# Side chains at the interface of a minibinder and an ATP-binding protein

The target is an ATP-binding protein from Streptomycetaceae.

Target sequence: MSDHCTAPEPPSPEVVTETAAPPAKAAEARAEAAAFVAALDPPPSPTAVQDLLLLVSELVTNAVRHAGSVTALAFGADEKALYVQVTDPSPDRPRQRVPDMTGAAGGFGWPLILRLARKVTVRNHTGPGKVILATMAR

Starting binder sequence: MLSPEEIQEVINEIVSLAKEGKDEEAFELFYKSFRKYGYFEKLDVLIKILIKLWQVDDDEDYYQEIHDKLFIALLRDQ

The predicted pose of the binder on its target:
């Protein structure tokens, strides 16, 4: 049982806004995250921005490696938090893996995601796959 | 245990080695410097390294290679 999975209460209907196209790779997702935070008022701290960009990188890399692609990327913010939502086509839920020296299973990203995010929830997509919502302090 | 200033100096050296393509030297320095630290302390150091690396390196494939290699160093004695 994972401590980072929360009880089923849906988040408040805070607006998350999908990017125009899903990113193919982490660098594209970082560019979208940078554009998102550049529009925020007040801007997040430089540290929060750097942490968000790494978090987005790890989420997208995990989706590409584990599920083959990202089908949607969305961002949101409120007074206290930043939100990142990644949708991928795999129904398999992420979990901390036994370390292996190959990294083939994509297990290296998940510990970083859990360390960077205040909260991570995973839910089934209404179509195929899953949605990962990560929350971090603003 | 290293002081916060000494930790930052080691981080900068690891980043410099990685940017020079000396990925085995970066691996060994990370491992030797932090092998006695706890898992979460090593994760926090790794986060700082990765943030510095991707800000100055256009090569996403090399970045990912270093990312995975340093994580392996983190896990070496676990």
């Amino acid at each position: 049982m994972s401590d980072h999975c929360t009880a089923p209460e849906p988040p408040s209907p805070e607006v998350v806004t999908e990017t125009a196209a899903p990113p193919a790779k982490a660098a594209e997702a970082r560019a979208e995250a940078a554009a998102f935070v550049a529009a925020l008022d007040p801007p997040p701290s430089p540290t929060a921005v750097q942490d968000l960009l790494l978090l987005v990188s790890e989420l997208v890399t995990n989706a590409v490696r584990h599920a083959g692609s990202v089908t949607a990327l969305a961002f949101g913010a409120d007074e206290k938090a930043l939100y990142v939502q990644v949708t991928d086509p795999s129904p398999d839920r992420p979990r901390q893996r036994v370390p292996d020296m190959t990294g083939a299973a994509g297990g290296f990203g998940w510990p970083l995601i859990l360390r960077l995010a205040r909260k991570v929830t995973v839910r089934n997509h209404t179509g195929p796959g899953k949605v990962i919502l990560a929350t971090m302090a603003r | 245990m290293l002081s916060p200033e000494e930790i930052q100096e080691v981080i900068n050296e690891i980043v410099s080695l990685a940017k020079e393509g000396k990925d085995e030297e970066a691996f060994e320095l990370f491992y030797k410097s932090f092998r006695k630290y706890g898992y979460f302390e090593k994760l926090d150091v790794l986060i700082k390294i990765l943030i510095k690396l991707w800000q100055v390196d256009d090569d996403e494939d090399y970045y990912q290679e270093i990312h995975d290699k340093l994580f392996i160093a983190l896990l070496r004695d676990q």

All structures here, and all verdicts on whether binding rises, falls or holds, are computed rather than measured.

## Charged contacts on binder helices 3 and 4

Trial 1. What is the likely effect of D44G, in helix 3 of the binder?

Result: Likely a loss in binding. The binder's Asp44 forms a salt bridge with target Arg115, whereas glycine, with no side chain, hardly reaches it. Binder Phe40 also loses its contact with that arginine, so the cost probably reflects a looser hold on Arg115. The starting sequence remains the working design.

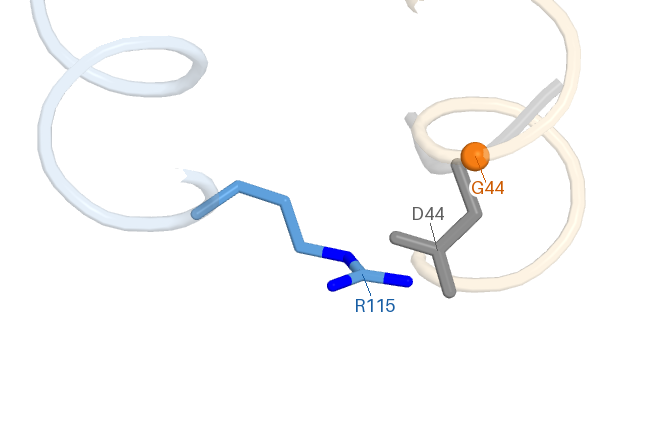
D44G beside target Arg115, with the old side chain in grey, the new residue in orange and the target's residues in blue. The close-ups each come from a single predicted structure, whose polar contacts are dashed; the description keeps to bonds found in a majority of the models.

Trial 2. Would E60D and Q64K, both in helix 4, hurt how this binder sticks to the target?

Result: Yes, the pair is predicted to hurt, and it is dropped. Binder Asp60 keeps the salt bridge that Glu60 makes with target Arg30, and adds contact with Lys25 and Ala26 and hydrogen bonds to the backbone of Ala26 and Ala27. Binder Lys64 rests against target Thr61, where Gln64 only grazes Thr61 and Arg65. These added contacts do not explain the loss.

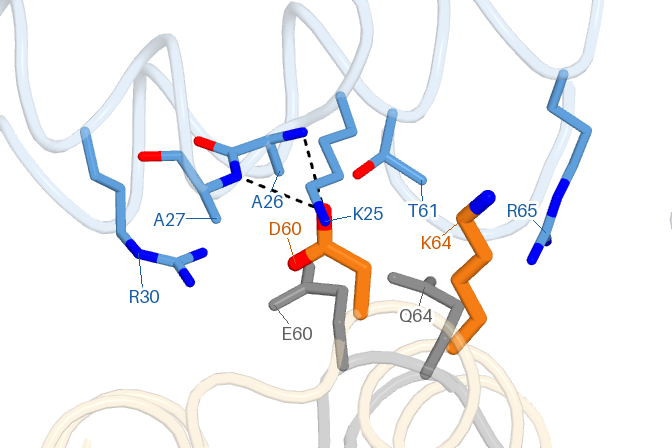
E60D and Q64K with target Lys25, Ala26, Ala27, Arg30, Thr61 and Arg65.

## The binder's loop and the patch around target Phe108

Trial 3. Does Q55Y in the loop, together with F71V in helix 4, favour binding or disfavour it?

Result: Favours it, by prediction. Binder Tyr55 lies against target Gln50, which Gln55 only brushes. Binder Phe71 contacts target Phe108, Pro111 and Leu112; the smaller valine keeps only Phe108, but binder Leu46 and Leu50 now reach Leu112. Removing bulk may let helix 3 settle closer, though this trial cannot separate the two substitutions. Both enter the working design.

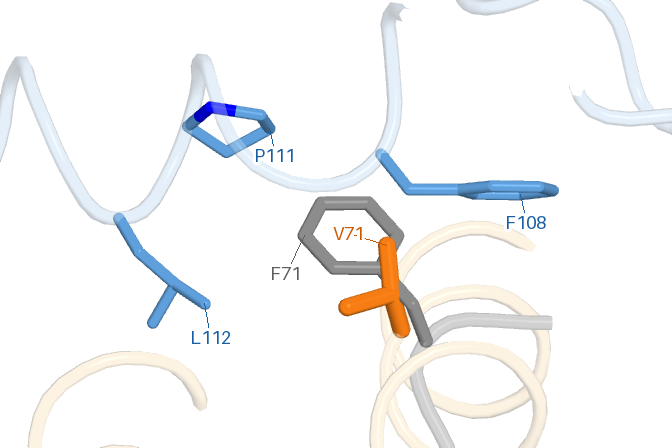
F71V with target Phe108, Pro111 and Leu112.

Trial 4. What is the likely effect of Y55H, in the loop?

Result: Likely a large loss in binding. Binder Tyr55 sits against target Gln50, but with the smaller, more polar histidine the binder cannot be placed reliably on the target. There are thus no new contacts to explain the loss. Tyr55 stays.

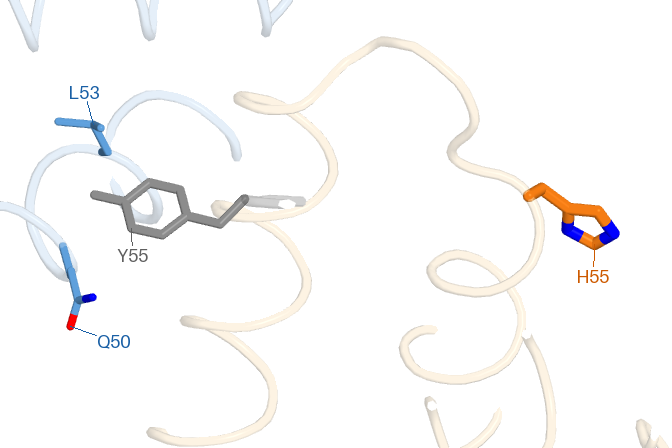
Y55H laid onto the earlier design's pose, with target Gln50 and Leu53.

Trial 5. Would V71W, in helix 4, hurt the binder's hold on the target?

Result: Yes, it is predicted to hurt badly. Binder Val71 fits against target Phe108, while the tryptophan variant yields no dependable model of the complex. Considered alongside the earlier phenylalanine, this suggests that the site suits a compact side chain better than a large ring. Val71 is retained.

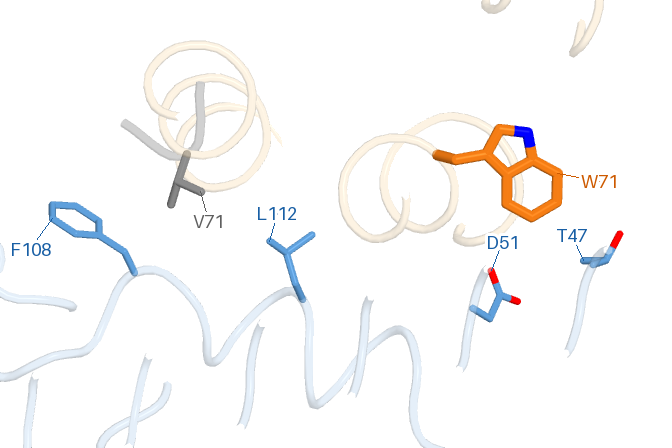
V71W laid onto the earlier design's pose, with target Thr47, Asp51, Phe108 and Leu112.

## Binder helix 2 and the loop

Trial 6. Does F27S, in helix 2, favour binding or disfavour it?

Result: It is predicted to favour binding, and it joins the working design. Neither phenylalanine nor serine at binder position 27 makes a lasting contact with the target, so the contacts offer no explanation. An indirect effect on how the binder's helices sit together is possible.

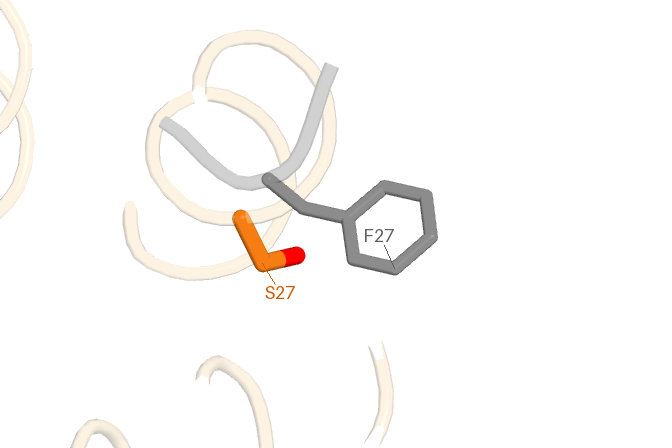
F27S, with no target residue close enough to be drawn.

Trial 7. What is the likely effect of Y55Q, in the loop?

Result: Likely no real change. In the current working design, binder Tyr55 only skims target Gln50 and Leu53, and glutamine likewise skims Gln50. Since this reverses one substitution from trial 3 at no apparent cost, F71V probably supplies most of that gain. The working design keeps Tyr55.

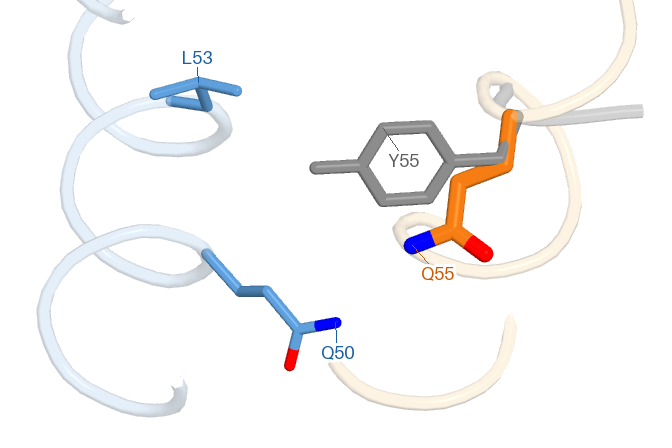
Y55Q with target Gln50 and Leu53.

Trial 8. Would Y55R, at the same loop position, hurt binding?

Result: Yes, a large loss is predicted. In place of tyrosine's light contacts, binder Arg55 meets target Thr47 and forms a salt bridge with Asp51, and the binder shifts. Its Phe40 and Leu43 lose target Arg115, Leu43 trades target Leu112 for Phe108, and its Lys48 comes close to the similarly charged Arg115. The new salt bridge seems a poor exchange for this disruption, and arginine is not kept.

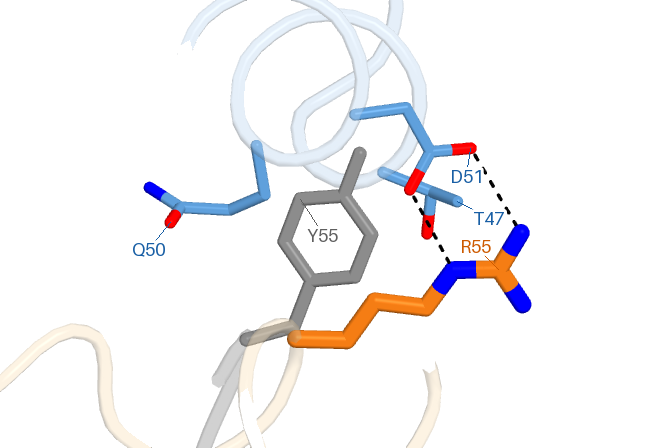
Y55R with the old binder laid onto the new pose, showing target Thr47, Gln50 and Asp51.

## Along the two interface helices

Trial 9. Does I51E in helix 3, combined with L75K in helix 4, favour binding or disfavour it?

Result: Strongly disfavours it, by prediction. Binder Glu51 keeps isoleucine's contacts with target Gln50 and Leu54 but brings a negative charge close to target Asp51. Binder Leu75 lies against target Pro99 and Met101, whereas lysine merely grazes Pro111. Charge repulsion and lost nonpolar contact could both contribute, despite a new hydrogen bond from binder Gln64 to target Arg65. Neither substitution is kept.

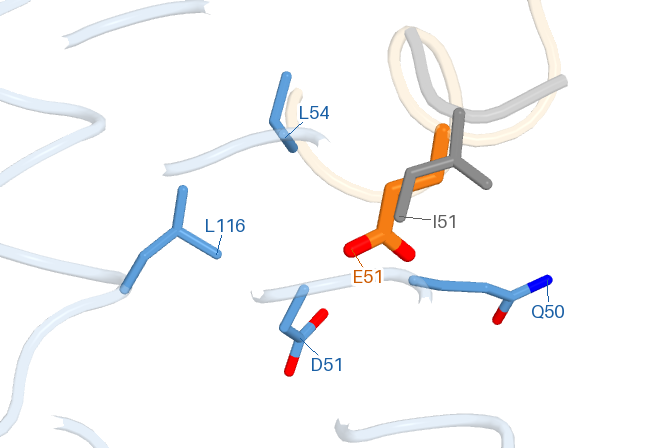
I51E with target Gln50, Asp51, Leu54 and Leu116.

Trial 10. What is the likely effect of W54Q in helix 3 with H67L in helix 4?

Result: Likely a large loss in binding, so both are dropped. Binder Trp54 covers target Arg30, Leu53 and Leu54; glutamine keeps only Leu54 and adds a hydrogen bond to Ser57. Binder His67 hydrogen-bonds to target Glu58 and touches Phe108, while leucine cannot form that bond and scarcely reaches Glu58 or Leu112. Binder Leu43, Leu46 and Gln64 also lose contacts. Either substitution could be responsible.

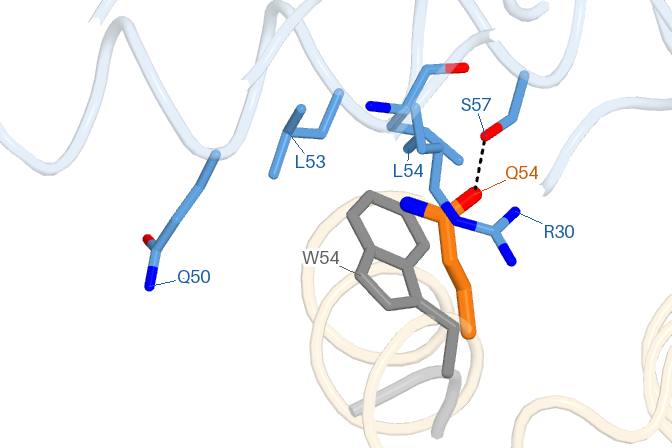
W54Q with target Arg30, Gln50, Leu53, Leu54 and Ser57.

Trial 11. Would F40N and L43A, both in helix 3, hurt how the binder sticks?

Result: Yes, they are expected to hurt. Binder Asn40 still meets target Arg115, as phenylalanine does. Binder Leu43 spans target Pro111, Leu112 and Arg115, but alanine reaches only the arginine, and binder Ile47 and Leu50 lose Leu112 as well. Uncovering this nonpolar patch is a plausible cause, though neither substitution is tested alone. The working design is unchanged.

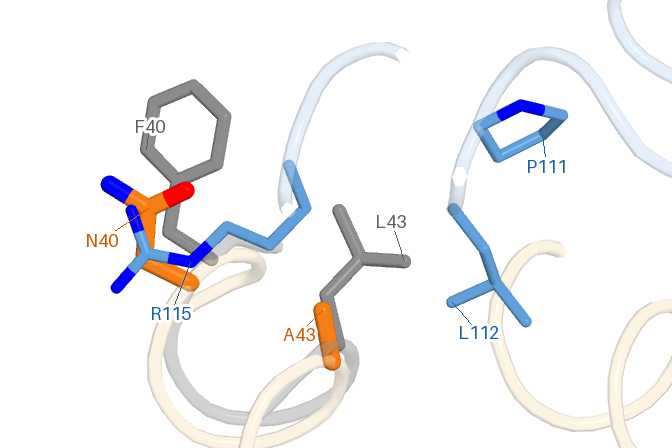
L43A and F40N with target Pro111, Leu112 and Arg115.

Trial 12. Does I47F in helix 3, paired with E60D in helix 4, favour binding or disfavour it?

Result: The prediction strongly disfavours the pair, which is set aside. Binder Ile47 nestles among target Leu54, Leu112, Arg115 and Leu116, and binder Glu60 pairs with target Arg30. The variant has no trustworthy bound arrangement to compare. A rigid ring might crowd the isoleucine's site, but E60D also appears in the loss of trial 2 and may share the blame.

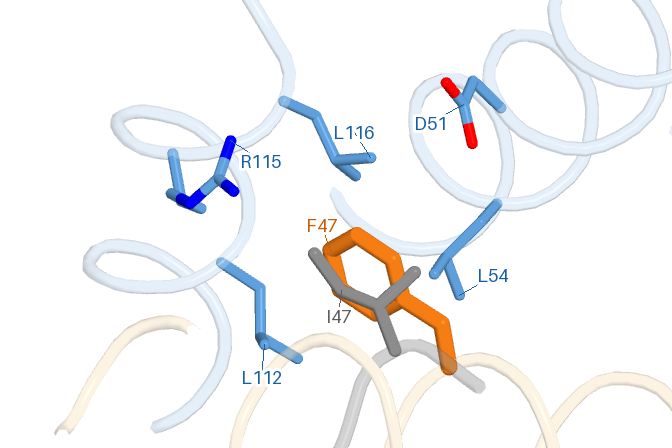
I47F with target Asp51, Leu54, Leu112, Arg115 and Leu116.

Trial 13. What is the likely effect of E60M with D68Y, both in helix 4?

Result: Likely a large loss in binding. Binder Glu60 and Asp68 form salt bridges with target Arg30 and Arg65 respectively, and Asp68 also touches target Phe108. How the variant sits is uncertain, but neither methionine nor tyrosine offers a negative charge to an arginine, which may account for the loss. Both acidic residues stay.

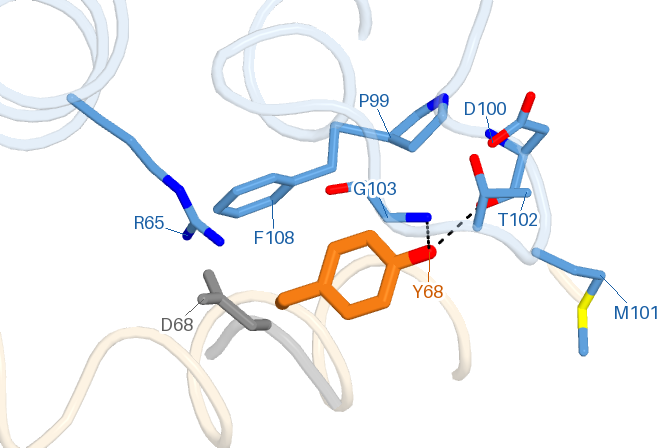
D68Y with nearby target residues, including Arg65, Pro99, Met101 and Phe108.

Trial 14. Would L50V in helix 3 and E60S in helix 4 hurt binding?

Result: Yes, they are predicted to hurt, and neither is adopted. Binder Leu50 contacts target Leu54 and Leu112, while the shorter valine just brushes Leu54. Binder Ser60 gives up the salt bridge to target Arg30. In addition, binder Trp54 loses target Arg30 and Leu53, and binder Gln64 exchanges its hydrogen bond to target Thr61 for contact with Arg65. Shorter reach and lost charge may both matter.

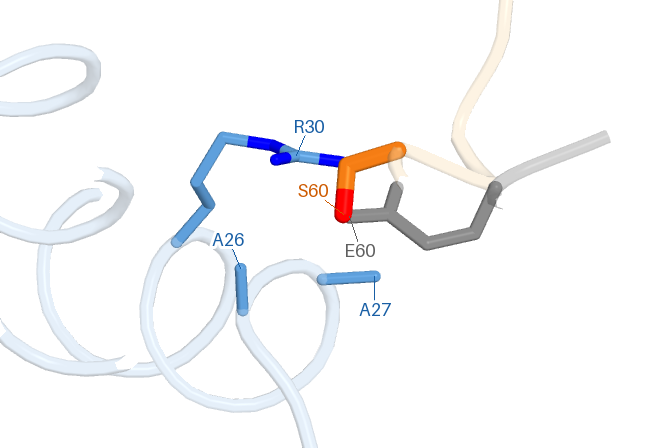
E60S with target Ala26, Ala27 and Arg30.

Trial 15. Does I72V, in helix 4, favour binding or disfavour it?

Result: Neither, it seems from the prediction. Isoleucine and valine at binder position 72 both rest on target Phe108, so isoleucine's extra carbon appears to add little. The working design keeps Ile72.

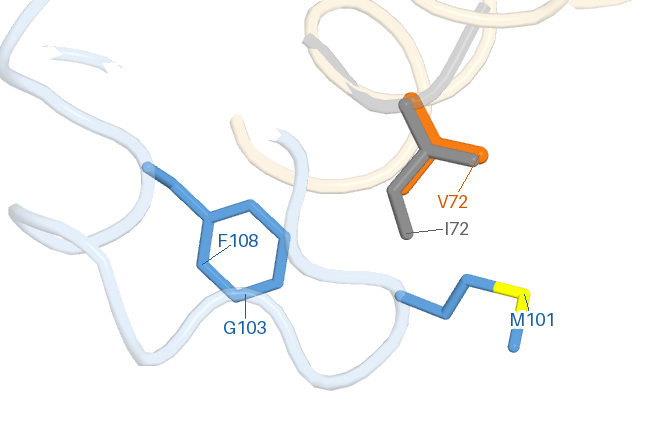
I72V with target Met101, Gly103 and Phe108.

## The nonpolar face of binder helix 3

Trial 16. What is the likely effect of L43F together with I47A?

Result: Likely a large loss in binding. Binder Phe43 preserves leucine's contacts with target Pro111, Leu112 and Arg115. Binder Ala47, however, makes only faint contact with target Leu54, where isoleucine fills the space between Leu54, Leu112, Arg115 and Leu116. The contacts point to a gap at position 47, although the pairing leaves that unproven. Both substitutions are discarded.

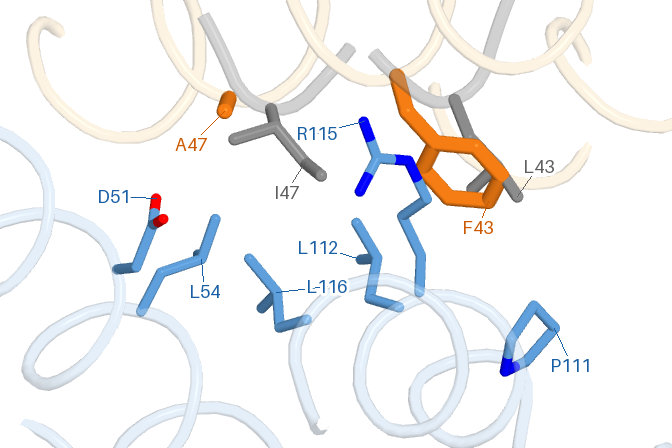
L43F and I47A with target Asp51, Leu54, Pro111, Leu112, Arg115 and Leu116.

Trial 17. Would L50K hurt how this binder sticks to the target?

Result: Yes, it is predicted to hurt severely. Binder Leu50 sits against target Leu54 and Leu112, and with lysine there no convincing complex emerges. Burying a charge against leucines is generally costly, which is the probable reason. Leu50 stays.

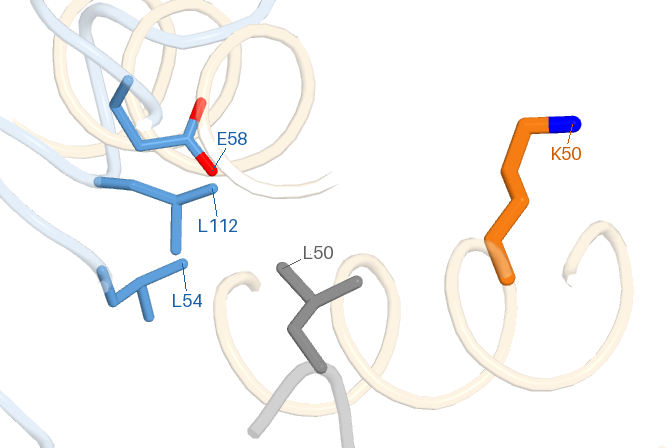
L50K laid onto the earlier design's pose, with target Leu54, Glu58 and Leu112.

Trial 18. Does W54L favour binding or disfavour it?

Result: Favours it, by prediction, and the substitution enters the working design. The binder's new leucine meets the same target residues as the tryptophan: Arg30, Leu53 and Leu54. The contacts alone therefore do not explain the gain, though a smaller side chain that remains nonpolar may fit this surface more easily.

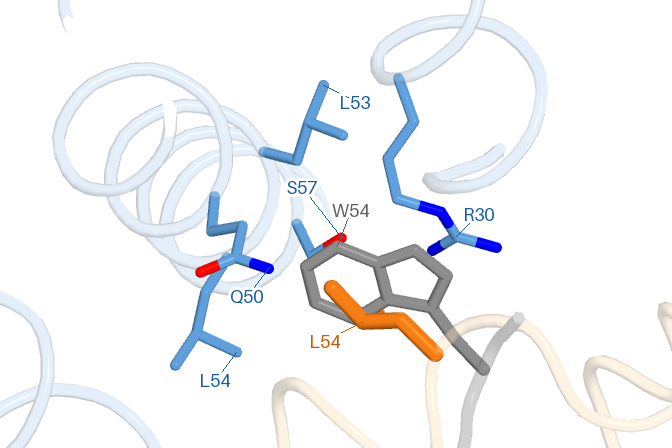
W54L with target Arg30, Gln50, Leu53, Leu54 and Ser57.

Trial 19. What is the likely effect of I51Q?

Result: Likely no real change. Binder Gln51 retains isoleucine's contacts with target Gln50 and Leu54, and adds hydrogen bonds to the target's Gln50 backbone and Asp51. These may only repay the cost of taking a polar group out of water. Unlike the glutamate of trial 9, glutamine brings no negative charge near Asp51. The working design keeps Ile51.

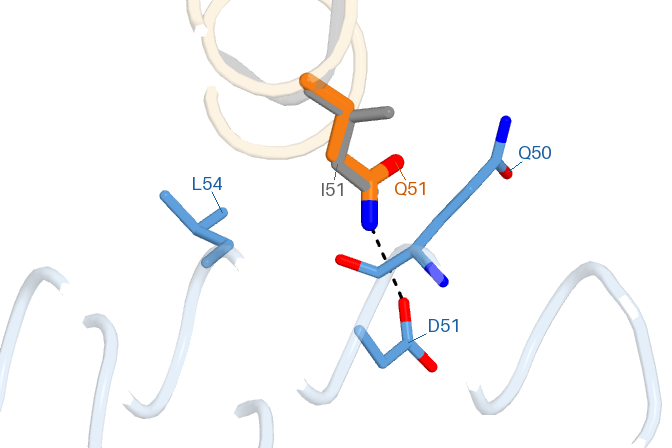
I51Q with target Gln50, Asp51 and Leu54.

## The interface as a whole

The best design overall is that of trial 18, which carries F27S, W54L, Q55Y and F71V. It is predicted to bind far better than the starting binder, and its interface is modelled with confidence.

Final binder sequence: MLSPEEIQEVINEIVSLAKEGKDEEASELFYKSFRKYGYFEKLDVLIKILIKLLYVDDDEDYYQEIHDKLVIALLRDQ

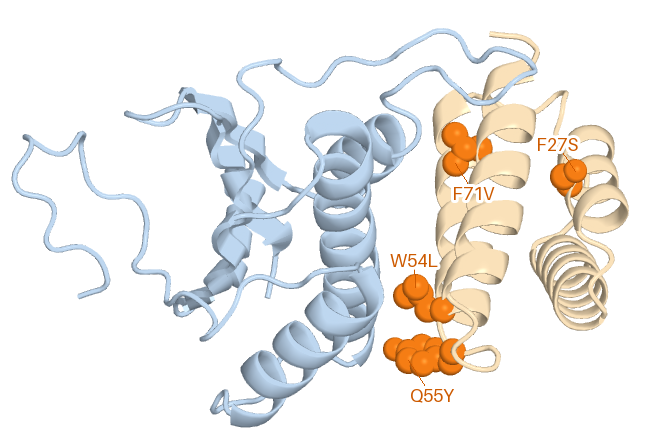
The whole final complex, with the target in pale blue, the binder in pale orange and the side chains that differ from the start as orange spheres.

The predictions favour a binder whose helix 3 lays medium-sized nonpolar side chains across the target's leucine-rich surface. Binder Leu43, Leu46, Ile47 and Leu50 together cover target Leu54, Pro111, Leu112 and Leu116, and leucine outperforms tryptophan at binder position 54. On helix 4, compact Val71 and either isoleucine or valine at 72 suit target Phe108, while binder Leu75 meets target Pro99. Away from the interface, serine is preferred to phenylalanine at binder position 27, for reasons that are unclear.

Around this core, the predictions favour matched polar partners: binder Asp44, Glu60 and Asp68 facing target Arg115, Arg30 and Arg65, and binder Gln64 and His67 hydrogen-bonding to target Thr61 and Glu58. Of these, only Asp44 is tested alone. Binder positions 51 and 55 tolerate glutamine.

The changes to avoid in the binder, by prediction, are glycine at 44, lysine at 50, histidine or arginine at 55, and tryptophan at 71. The paired substitutions also caution against resizing Ile47, trimming Leu43 or Leu50, removing the acids that face the target's arginines, and placing a negative charge beside target Asp51.